Tuning an antibody against an actinomycete acyl carrier protein

The target, an acyl carrier protein from Actinomycetes: MSENPVVRDVDTVNESEVFDGIVSMLAEMLAEFDVDPSEIGRDTEFHDDLEMESIDLVALSGLLRERWGDQVNFAQFIAGMELEQIMHVTVGQLVRFVVDSVNNPSPGGEDQP

The starting antibody Fv: VH: EVQLVQSGAEVKKPGASVKVSCKASGYTFTLSHVYWVRQAPGQGLEWIGEIDPFDGYTNFNEKFKSRATLTVDTSTSTAYLELSSLRSEDTAVYYCARGKHFDYWGQGTLVTVSS VL: DIQMTQSPSSLSASVGDRVTITCKASQNISLSLAWFQQKPGKAPKGLIYSGTKLQSGVPSRFSGSGSGTDFTLTISSLQPEDFATYYCQQRHSGLITFGQGTKVEIK

Co-folded model of the target and the binder:
């Protein structure tokens, strides 16, 4: 009936810790390409700057969910975007989405795949 | 064909506020941050802050954070800078610019604060 | 926090000269460095981004080099339209700082 209560490490996360976490994920994913993690900023674009393809974004989405929970829904992240906007998504936009998803979880949305 | 057209020159007294507009055309407004930069007469460039029209995110030079407000109206593709508690040292040309590489700039708005 | 120091503050040069302007950051900014040109009464114009990458429409006589703390803008053969003030800009860590500018004047 009731699921295990969601236990957060803290009640909220901030942009700085989420940014650092995402940079670490990107550094690991892109380790064999000459990407300097210190060059990754909030205005860094996944497509044009990191040359990530859709398969890389799917892999990233899995890491986000593993780290911050199932409320971090990548499909929801891009659902309100036009195709042109998706091609210009930045690290900063993802950070803010993750922060919002963790700090303002949506009740009941997880039962829809 | 990308254009950023700013509002006209302003003359203000110390203690007043000013609101400068920056109307964008020729691109999808939500795709790029809008940056605000000023230049006092005979001086260099000073970054004020930025806004992401997609989600309203703002980031400021700490010097201005307590007095500057950045907003957008996506229905008119217009960005706004409001600067309050004006002082004579705020006399400058205020620019908006588009994109992380500042690839398009407005024509500038002279704000004069008479002391 | 990050301070940008340009050298020289001004220089005089003749058409055809090779011009070099330097920019030093107070800490490592990797390649997060851009160069701008500004003529009197005009908005600045972007020249170089990410340390070395030429903005669209910028003549190939402009080039950027360097990384970390020391950066250089080079104009290989100065043209009459290149007499202007040049600014470097850093954006490491999401905060933006400009250098104080270098004025390039006709000799």
């Amino acid at each position: 009936m009731s699921e295990n209560p969601v236990v957060r490490d803290v009640d909220t996360v901030n942009e700085s810790e989420v940014f650092d976490g995402i940079v670490s994920m990107l550094a690991e994913m892109l380790a064999e390409f000459d990407v300097d993690p210190s060059e990754i900023g909030r205005d860094t674009e996944f497509h044009d700057d990191l040359e990530m393809e859709s398969i890389d974004l799917v892999a990233l989405s899995g890491l986000l969910r593993e780290r911050w929970g199932d409320q971090v829904n990548f499909a929801q992240f891009i659902a309100g975007m036009e195709l042109e906007q998706i091609m210009h998504v930045t690290v900063g936009q993802l950070v803010r989405f993750v922060v919002d998803s963790v700090n303002n979880p949506s009740p009941g949305g997880e039962d829809q795949p | 064909e990308v254009q950023l057209v700013q509002s006209g020159a302003e003359v203000k007294k110390p203690g007043a506020s000013v609101k400068v507009s920056c109307k964008a055309s020729g691109y999808t407004f939500t795709l790029s941050h809008v940056y605000w930069v000023r230049q006092a007469p005979g001086q260099g460039l000073e970054w004020i802050g930025e806004i992401d029209p997609f989600d309203g995110y703002t980031n400021f030079n700490e010097k201005f954070k307590s007095r500057a407000t950045l907003t957008v109206d996506t229905s008119t593709s217009t960005a706004y800078l409001e600067l309050s508690s004006l002082r004579s040292e705020d006399t400058a040309v205020y620019y908006c610019a588009r994109g992380k590489h500042f690839d398009y700039w407005g024509q500038g708005t002279l704000v004069t604060v008479s002391s | 926090d990050i301070q940008m120091t340009q050298s020289p503050s001004s220089l005089s040069a003749s058409v055809g000269d090779r011009v070099t302007i330097t920019c030093k950051a107070s800490q490592n900014i990797s390649l997060s460095l851009a160069w701008f040109q500004q003529k009197p009464g005009k908005a600045p114009k972007g020249l170089i981004y990410s340390g070395t990458k030429l903005q669209s429409g910028v003549p190939s006589r402009f080039s950027g080099s360097g990384s970390g703390t020391d950066f250089t803008l080079t104009i290989s053969s100065l043209q009459p339209e290149d007499f202007a003030t040049y600014y470097c800009q850093q954006r490491h860590s999401g905060l933006i700082t400009f250098g104080q500018g270098t004025k390039v004047e006709i000799k």

The site includes an acidic stretch (Glu39, Asp43, Asp49) and a helical patch (Glu84, Gln85, His88, Gln93, Arg96). Antibody residues are marked heavy-chain or light-chain and numbered sequentially along each chain; unmarked residues are the target's. All structures and outcomes here are computed, not measured. Each mutant is built on and compared with the incumbent, the best design so far.

What do heavy-chain p.Tyr35Arg and p.Tyr57Phe do to the interaction? The first tyrosine grazes Asp43, and the second rests against Arg96. They are predicted to loosen it greatly. No reliable pose emerges, so contacts cannot show which substitution is responsible.

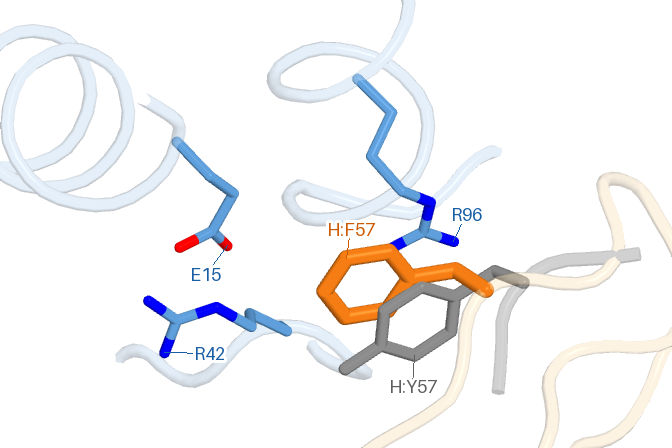
Heavy-chain p.Tyr57Phe is shown with the old side chain gray, the new one orange, and target Glu15, Arg42 and Arg96 blue. The close-ups each come from a single predicted structure, whose polar contacts are dashed; the text follows the consensus of the predictions, so the two can differ.

Will heavy-chain p.Phe54His and light-chain p.Arg91Tyr let the antibody engage more strongly? The phenylalanine lies against Met81, Gln85 and Gln93, and the arginine forms a salt bridge with Asp43. No, predicted engagement is far weaker. The complex cannot be placed confidently, perhaps because both nonpolar packing and a charge pair suffer.

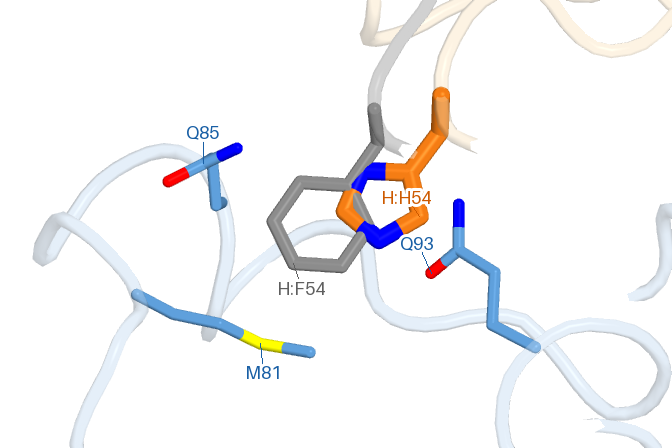
Heavy-chain p.Phe54His is shown with target Met81, Gln85 and Gln93.

Are heavy-chain p.Leu31Thr, p.Phe54Trp and p.Lys100Arg a gain or a loss? The leucine touches Glu84, Gln85 and His88, and the phenylalanine Met81, Gln85 and Gln93. The lysine lies against Asp43, hydrogen-bonds to its backbone and pairs with Asp49.

Seemingly a gain in predicted binding, and this mutant becomes the incumbent. Threonine and tryptophan keep their predecessors' partners. Arginine does too, adding a salt bridge to Asp43 and a hydrogen bond to Thr44. Its broad guanidinium group plausibly suits these clustered acceptors, though any of the three substitutions may contribute.

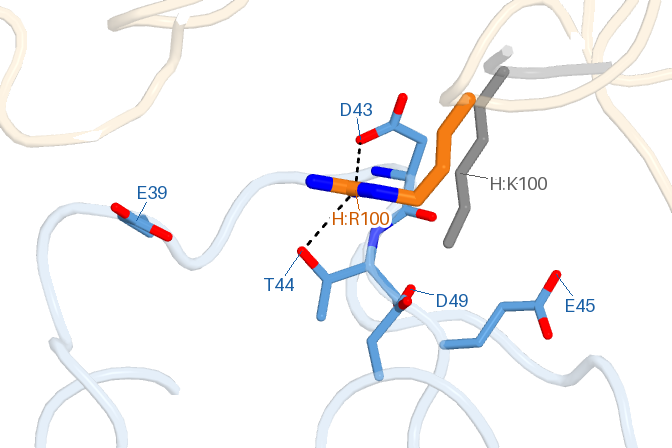
Heavy-chain p.Lys100Arg is shown with target Asp43, Thr44 and Asp49.

Do heavy-chain p.Tyr35Lys and p.Trp54Pro leave binding unchanged? The tyrosine now hydrogen-bonds to Asp43, and the tryptophan covers Met81, Gln85 and Gln93. No, predicted binding drops sharply, with no dependable pose. Proline offers little packing surface and may distort the loop, while lysine may not reproduce the tyrosine's geometry.

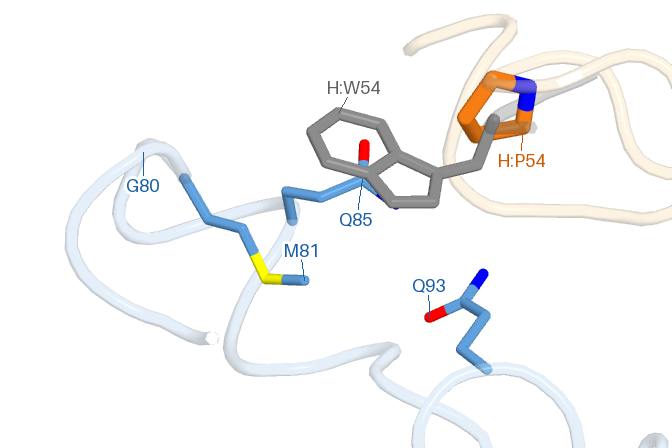
Heavy-chain p.Trp54Pro is laid onto the earlier pose, with target Met81, Gln85 and Gln93.

Do light-chain p.Leu31Phe, p.Ser50Thr and p.Arg91Phe disrupt association? The leucine's backbone hydrogen-bonds to Glu39, the serine brushes Glu39, and the arginine pairs with Asp43. Yes, modelled association is weakened. Light-chain Phe31 only grazes Glu39, and the other two make no lasting contact. Losing polar links to an acidic surface is a likely cost.

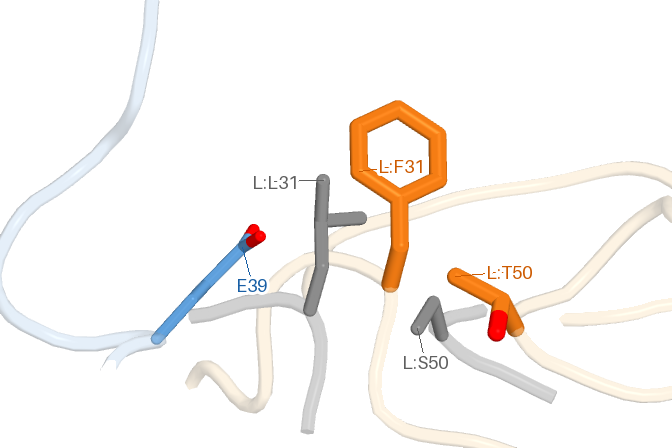
Light-chain p.Leu31Phe and p.Ser50Thr are shown with target Glu39.

Do heavy-chain p.Thr30Val and p.Asp52Val with light-chain p.Ser30Glu bring stronger binding? The threonine hydrogen-bonds to Gln85, and the serine to Asp36 and Ser38. The aspartate hydrogen-bonds to Gln93 and pairs with Arg96. No, predicted binding weakens greatly, leaving the pose uncertain. Valine side chains cannot form those bonds, and glutamate may repel Asp36.

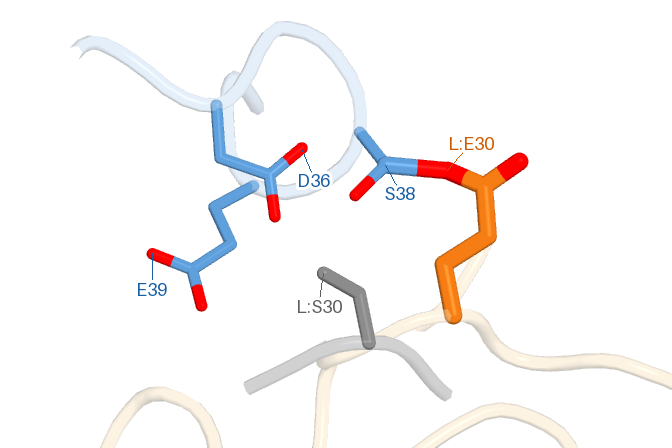
Light-chain p.Ser30Glu is shown with target Asp36, Ser38 and Glu39.

What do heavy-chain p.Asp52Ser and light-chain p.Leu31His do to the interaction? The aspartate holds Gln93 and Arg96, and the leucine's backbone holds Glu39. They loosen the modelled interaction severely. Serine finds no steady partner, and histidine only skims Glu39. Heavy-chain Trp54 gains contact with Arg96, but heavy-chain Thr30 and Thr31 lose their holds on Gln85 and Glu84, suggesting that the disturbance spreads.

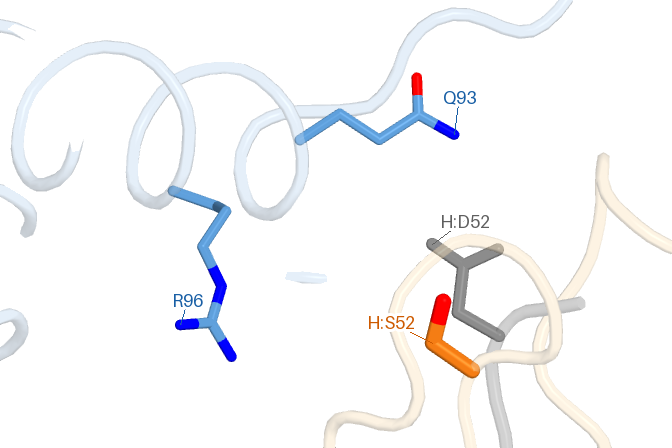
Heavy-chain p.Asp52Ser is shown with target Gln93 and Arg96.

Will heavy-chain p.His33Phe and light-chain p.Ser93Asn strengthen engagement? The histidine lies against Asp43, while the serine has no regular partner. Yes, predicted engagement is stronger, and both are carried forward. Phenylalanine stays against Asp43, asparagine brushes Ser38, and light-chain His92 now packs against Ser38. The fit may be closer, but these modest changes single out no cause.

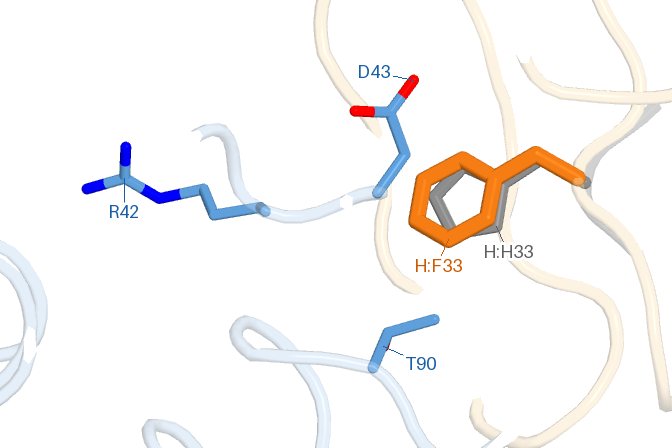
Heavy-chain p.His33Phe is shown with target Arg42, Asp43 and Thr90.

Are heavy-chain p.Arg100Trp and light-chain p.Ser30Lys a gain or a loss? The arginine bridges Asp43 and Asp49 and hydrogen-bonds to Thr44 and the Glu39 backbone; the serine bonds to Asp36. Seemingly a large loss in predicted binding, without a trustworthy pose. Neutral tryptophan probably cannot sustain that network, and a positive charge added elsewhere does not rescue this mutant.

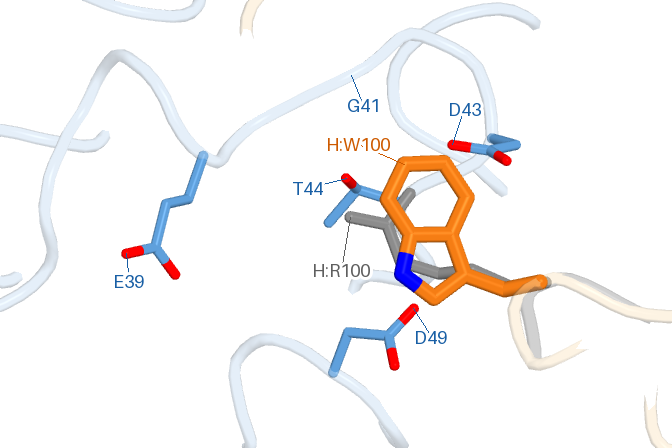
Heavy-chain p.Arg100Trp is laid onto the earlier pose, with target Glu39, Asp43, Thr44 and Asp49.

Do heavy-chain p.Phe33Met and light-chain p.Ser30Asn and p.Ser32Ala leave binding unchanged? The old residues respectively rest on Asp43, hydrogen-bond to Asp36 and graze Glu39. No, computed binding falls steeply. Methionine scarcely reaches Asp43, asparagine leans on Ser38 instead of bonding to Asp36, and alanine has no steady partner. Heavy-chain Tyr57 also leaves Arg42, and light-chain His92 leaves Ser38, so several small losses may add up.

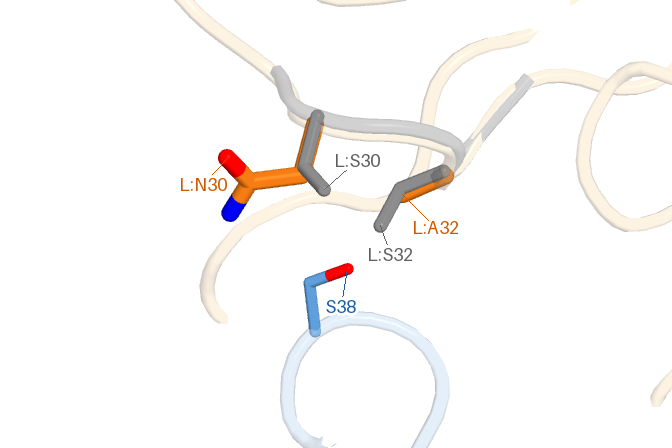
Light-chain p.Ser30Asn and p.Ser32Ala are shown with target Ser38, the old antibody laid onto the new pose.

Do heavy-chain p.Tyr35Lys and p.Asp52Glu disrupt association? The tyrosine bonds to Asp43, and the aspartate to Gln93 and Arg96. Yes, predicted association is badly disrupted. The pose shifts, with lysine pairing with Asp43, glutamate with Arg42, and light-chain Lys53 with Glu51. Heavy-chain Thr30 and Thr31 lose their links to Gln85 and Glu84. The new salt bridges apparently cannot replace the original arrangement.

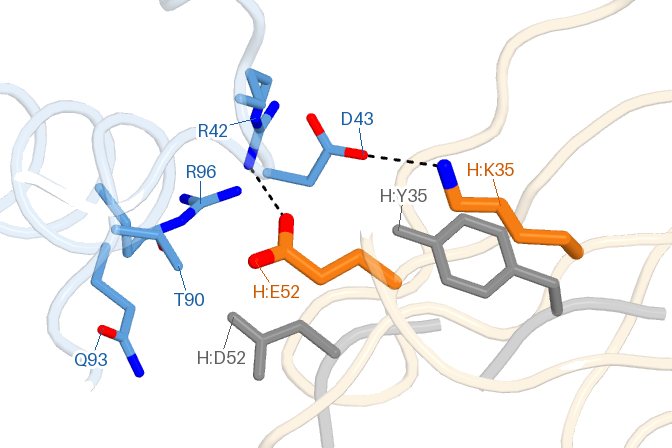
Heavy-chain p.Asp52Glu and p.Tyr35Lys are shown with target Arg42, Asp43, Gln93 and Arg96.

Do heavy-chain p.Thr30Leu and p.Asp52Leu bring stronger binding than the incumbent's? The threonine bonds to Gln85, and the aspartate to Gln93 and Arg96. No, predicted binding is much weaker, and no convincing pose forms. Leucine probably leaves these polar partners unsatisfied.

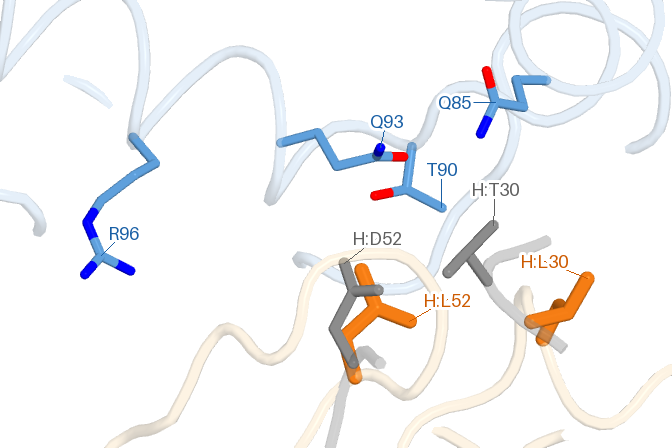
Heavy-chain p.Asp52Leu and p.Thr30Leu are shown with target Gln85, Gln93 and Arg96.

What do heavy-chain p.Thr31Ile and p.Arg100Ile do to the interaction? The threonine touches Glu84, Gln85 and His88, while the arginine links Glu39, Asp43, Thr44 and Asp49. They are predicted to loosen it greatly. Heavy-chain Ile31 keeps the same neighbours, but heavy-chain Ile100 merely rests against Asp43 and Asp49. The missing salt bridges and hydrogen bonds are a plausible explanation, though neither substitution is tested alone.

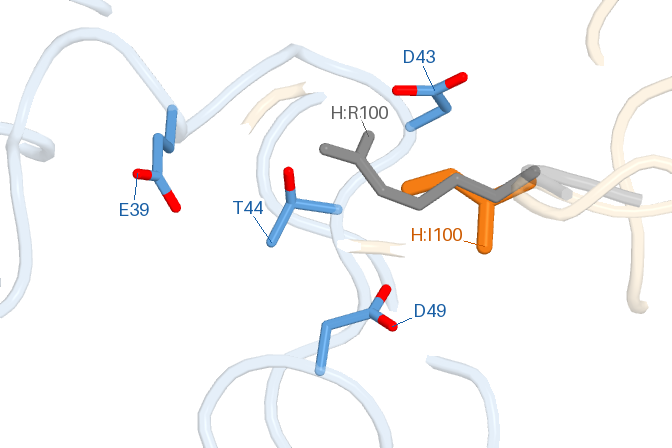
Heavy-chain p.Arg100Ile is shown with target Glu39, Asp43, Thr44 and Asp49.

Will heavy-chain p.Tyr57Trp and light-chain p.His92Pro strengthen engagement? The tyrosine lies against Arg42 and Arg96, and the histidine against Ser38. No, predicted engagement is about as strong, and the incumbent stays. Tryptophan keeps both arginines, while proline only brushes Ser38. Either aromatic ring seems to serve, and the Ser38 packing may be dispensable.

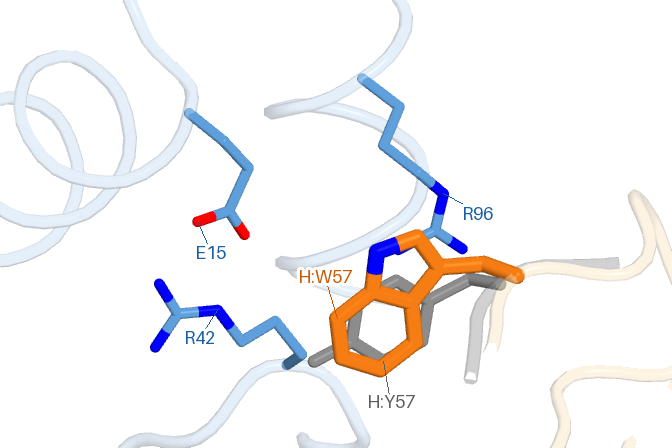
Heavy-chain p.Tyr57Trp is shown with target Glu15, Arg42 and Arg96.

Is heavy-chain p.Gly56Asp with light-chain p.Leu31Lys and p.Arg91Gln a gain or a loss? The glycine has no steady contact, the leucine now grazes Glu39, and the arginine pairs with Asp43. Seemingly a loss in modelled binding. Aspartate finds no partner, lysine bonds to Glu39 through its backbone, and glutamine hardly reaches Asp43. Heavy-chain Arg100 also loses its Glu39 bond. That and the missing salt bridge may outweigh the new contact.

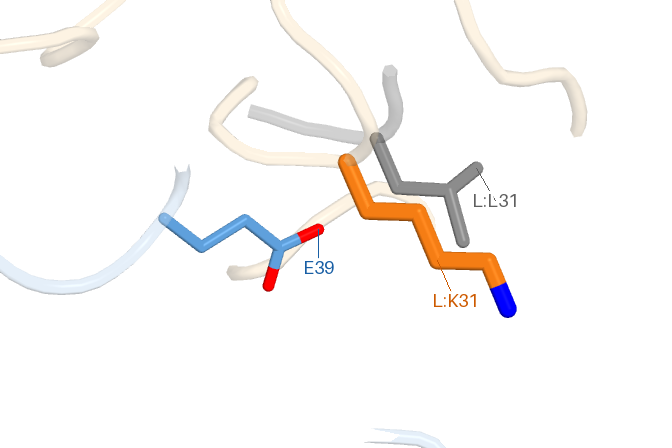
Light-chain p.Leu31Lys is shown with target Glu39.

Do heavy-chain p.Ser32Lys and p.Gly56Ser leave binding unchanged? Neither old residue consistently touches the target. No, predicted binding goes up, and this mutant becomes the incumbent. Lysine forms a salt bridge with Glu45, the new serine has no steady contact, and light-chain His92 leaves Ser38. Reaching another target carboxylate is the likeliest benefit, although the serine could help indirectly.

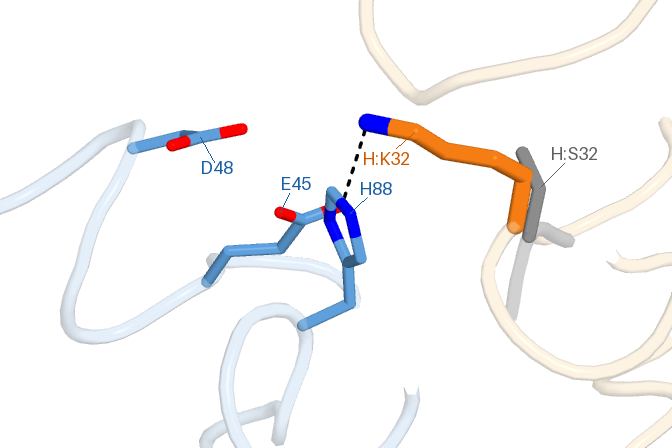
Heavy-chain p.Ser32Lys is shown with target Glu45, Asp48 and His88.

Do heavy-chain p.Asp52Glu and light-chain p.Ser32Thr disrupt association? The aspartate holds Gln93 and Arg96, and the serine skims Ser38 and Glu39. Yes, predicted association suffers greatly. Threonine packs against Glu39, and glutamate keeps the Gln93 bond but loses the Arg96 salt bridge. Heavy-chain Thr30 also loses its backbone bond to Gln85. Side-chain length probably matters here as well as charge.

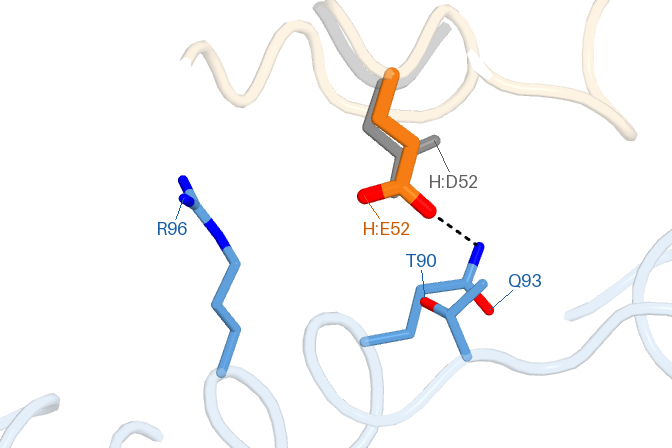
Heavy-chain p.Asp52Glu is shown with target Thr90, Gln93 and Arg96.

The best design carries heavy-chain p.Leu31Thr, p.Ser32Lys, p.His33Phe, p.Phe54Trp, p.Gly56Ser and p.Lys100Arg, plus light-chain p.Ser93Asn. Its interface is confidently modelled, and its predicted binding is far better than the starting design's.

Its sequence: VH: EVQLVQSGAEVKKPGASVKVSCKASGYTFTTKFVYWVRQAPGQGLEWIGEIDPWDSYTNFNEKFKSRATLTVDTSTSTAYLELSSLRSEDTAVYYCARGRHFDYWGQGTLVTVSS VL: DIQMTQSPSSLSASVGDRVTITCKASQNISLSLAWFQQKPGKAPKGLIYSGTKLQSGVPSRFSGSGSGTDFTLTISSLQPEDFATYYCQQRHNGLITFGQGTKVEIK

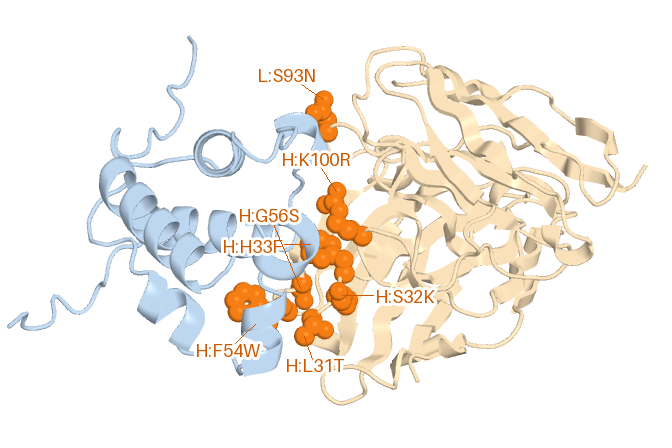
The whole final complex shows the target in pale blue, the antibody in pale orange, and side chains that differ from the start as orange spheres.

The predictions favor positive side chains placed to meet particular target acids: heavy-chain Arg100 and light-chain Arg91 at Asp43, and heavy-chain Lys32 at Glu45. They favor the short, acidic heavy-chain Asp52 at Gln93 and Arg96, with heavy-chain Asp55 also pairing with Arg96. Aromatic packing comes from heavy-chain Phe33 at Asp43, heavy-chain Trp54 over Met81, Gln85 and Gln93, and heavy-chain Tyr57 or Trp57 against Arg42 and Arg96. Hydroxyl-bearing residues supply hydrogen bonds: heavy-chain Thr28, Thr30 and Tyr35 to Glu84, Gln85 and Asp43 respectively, and light-chain Ser30 to Asp36.

The predictions disfavor neutralizing either antibody arginine at Asp43, replacing heavy-chain Asp52 even with glutamate, swapping heavy-chain Tyr35 for a basic residue, putting histidine or proline at heavy-chain position 54, and trading hydrogen-bonding side chains for hydrophobic ones. Because every mutant combines substitutions, each of these preferences remains an inference.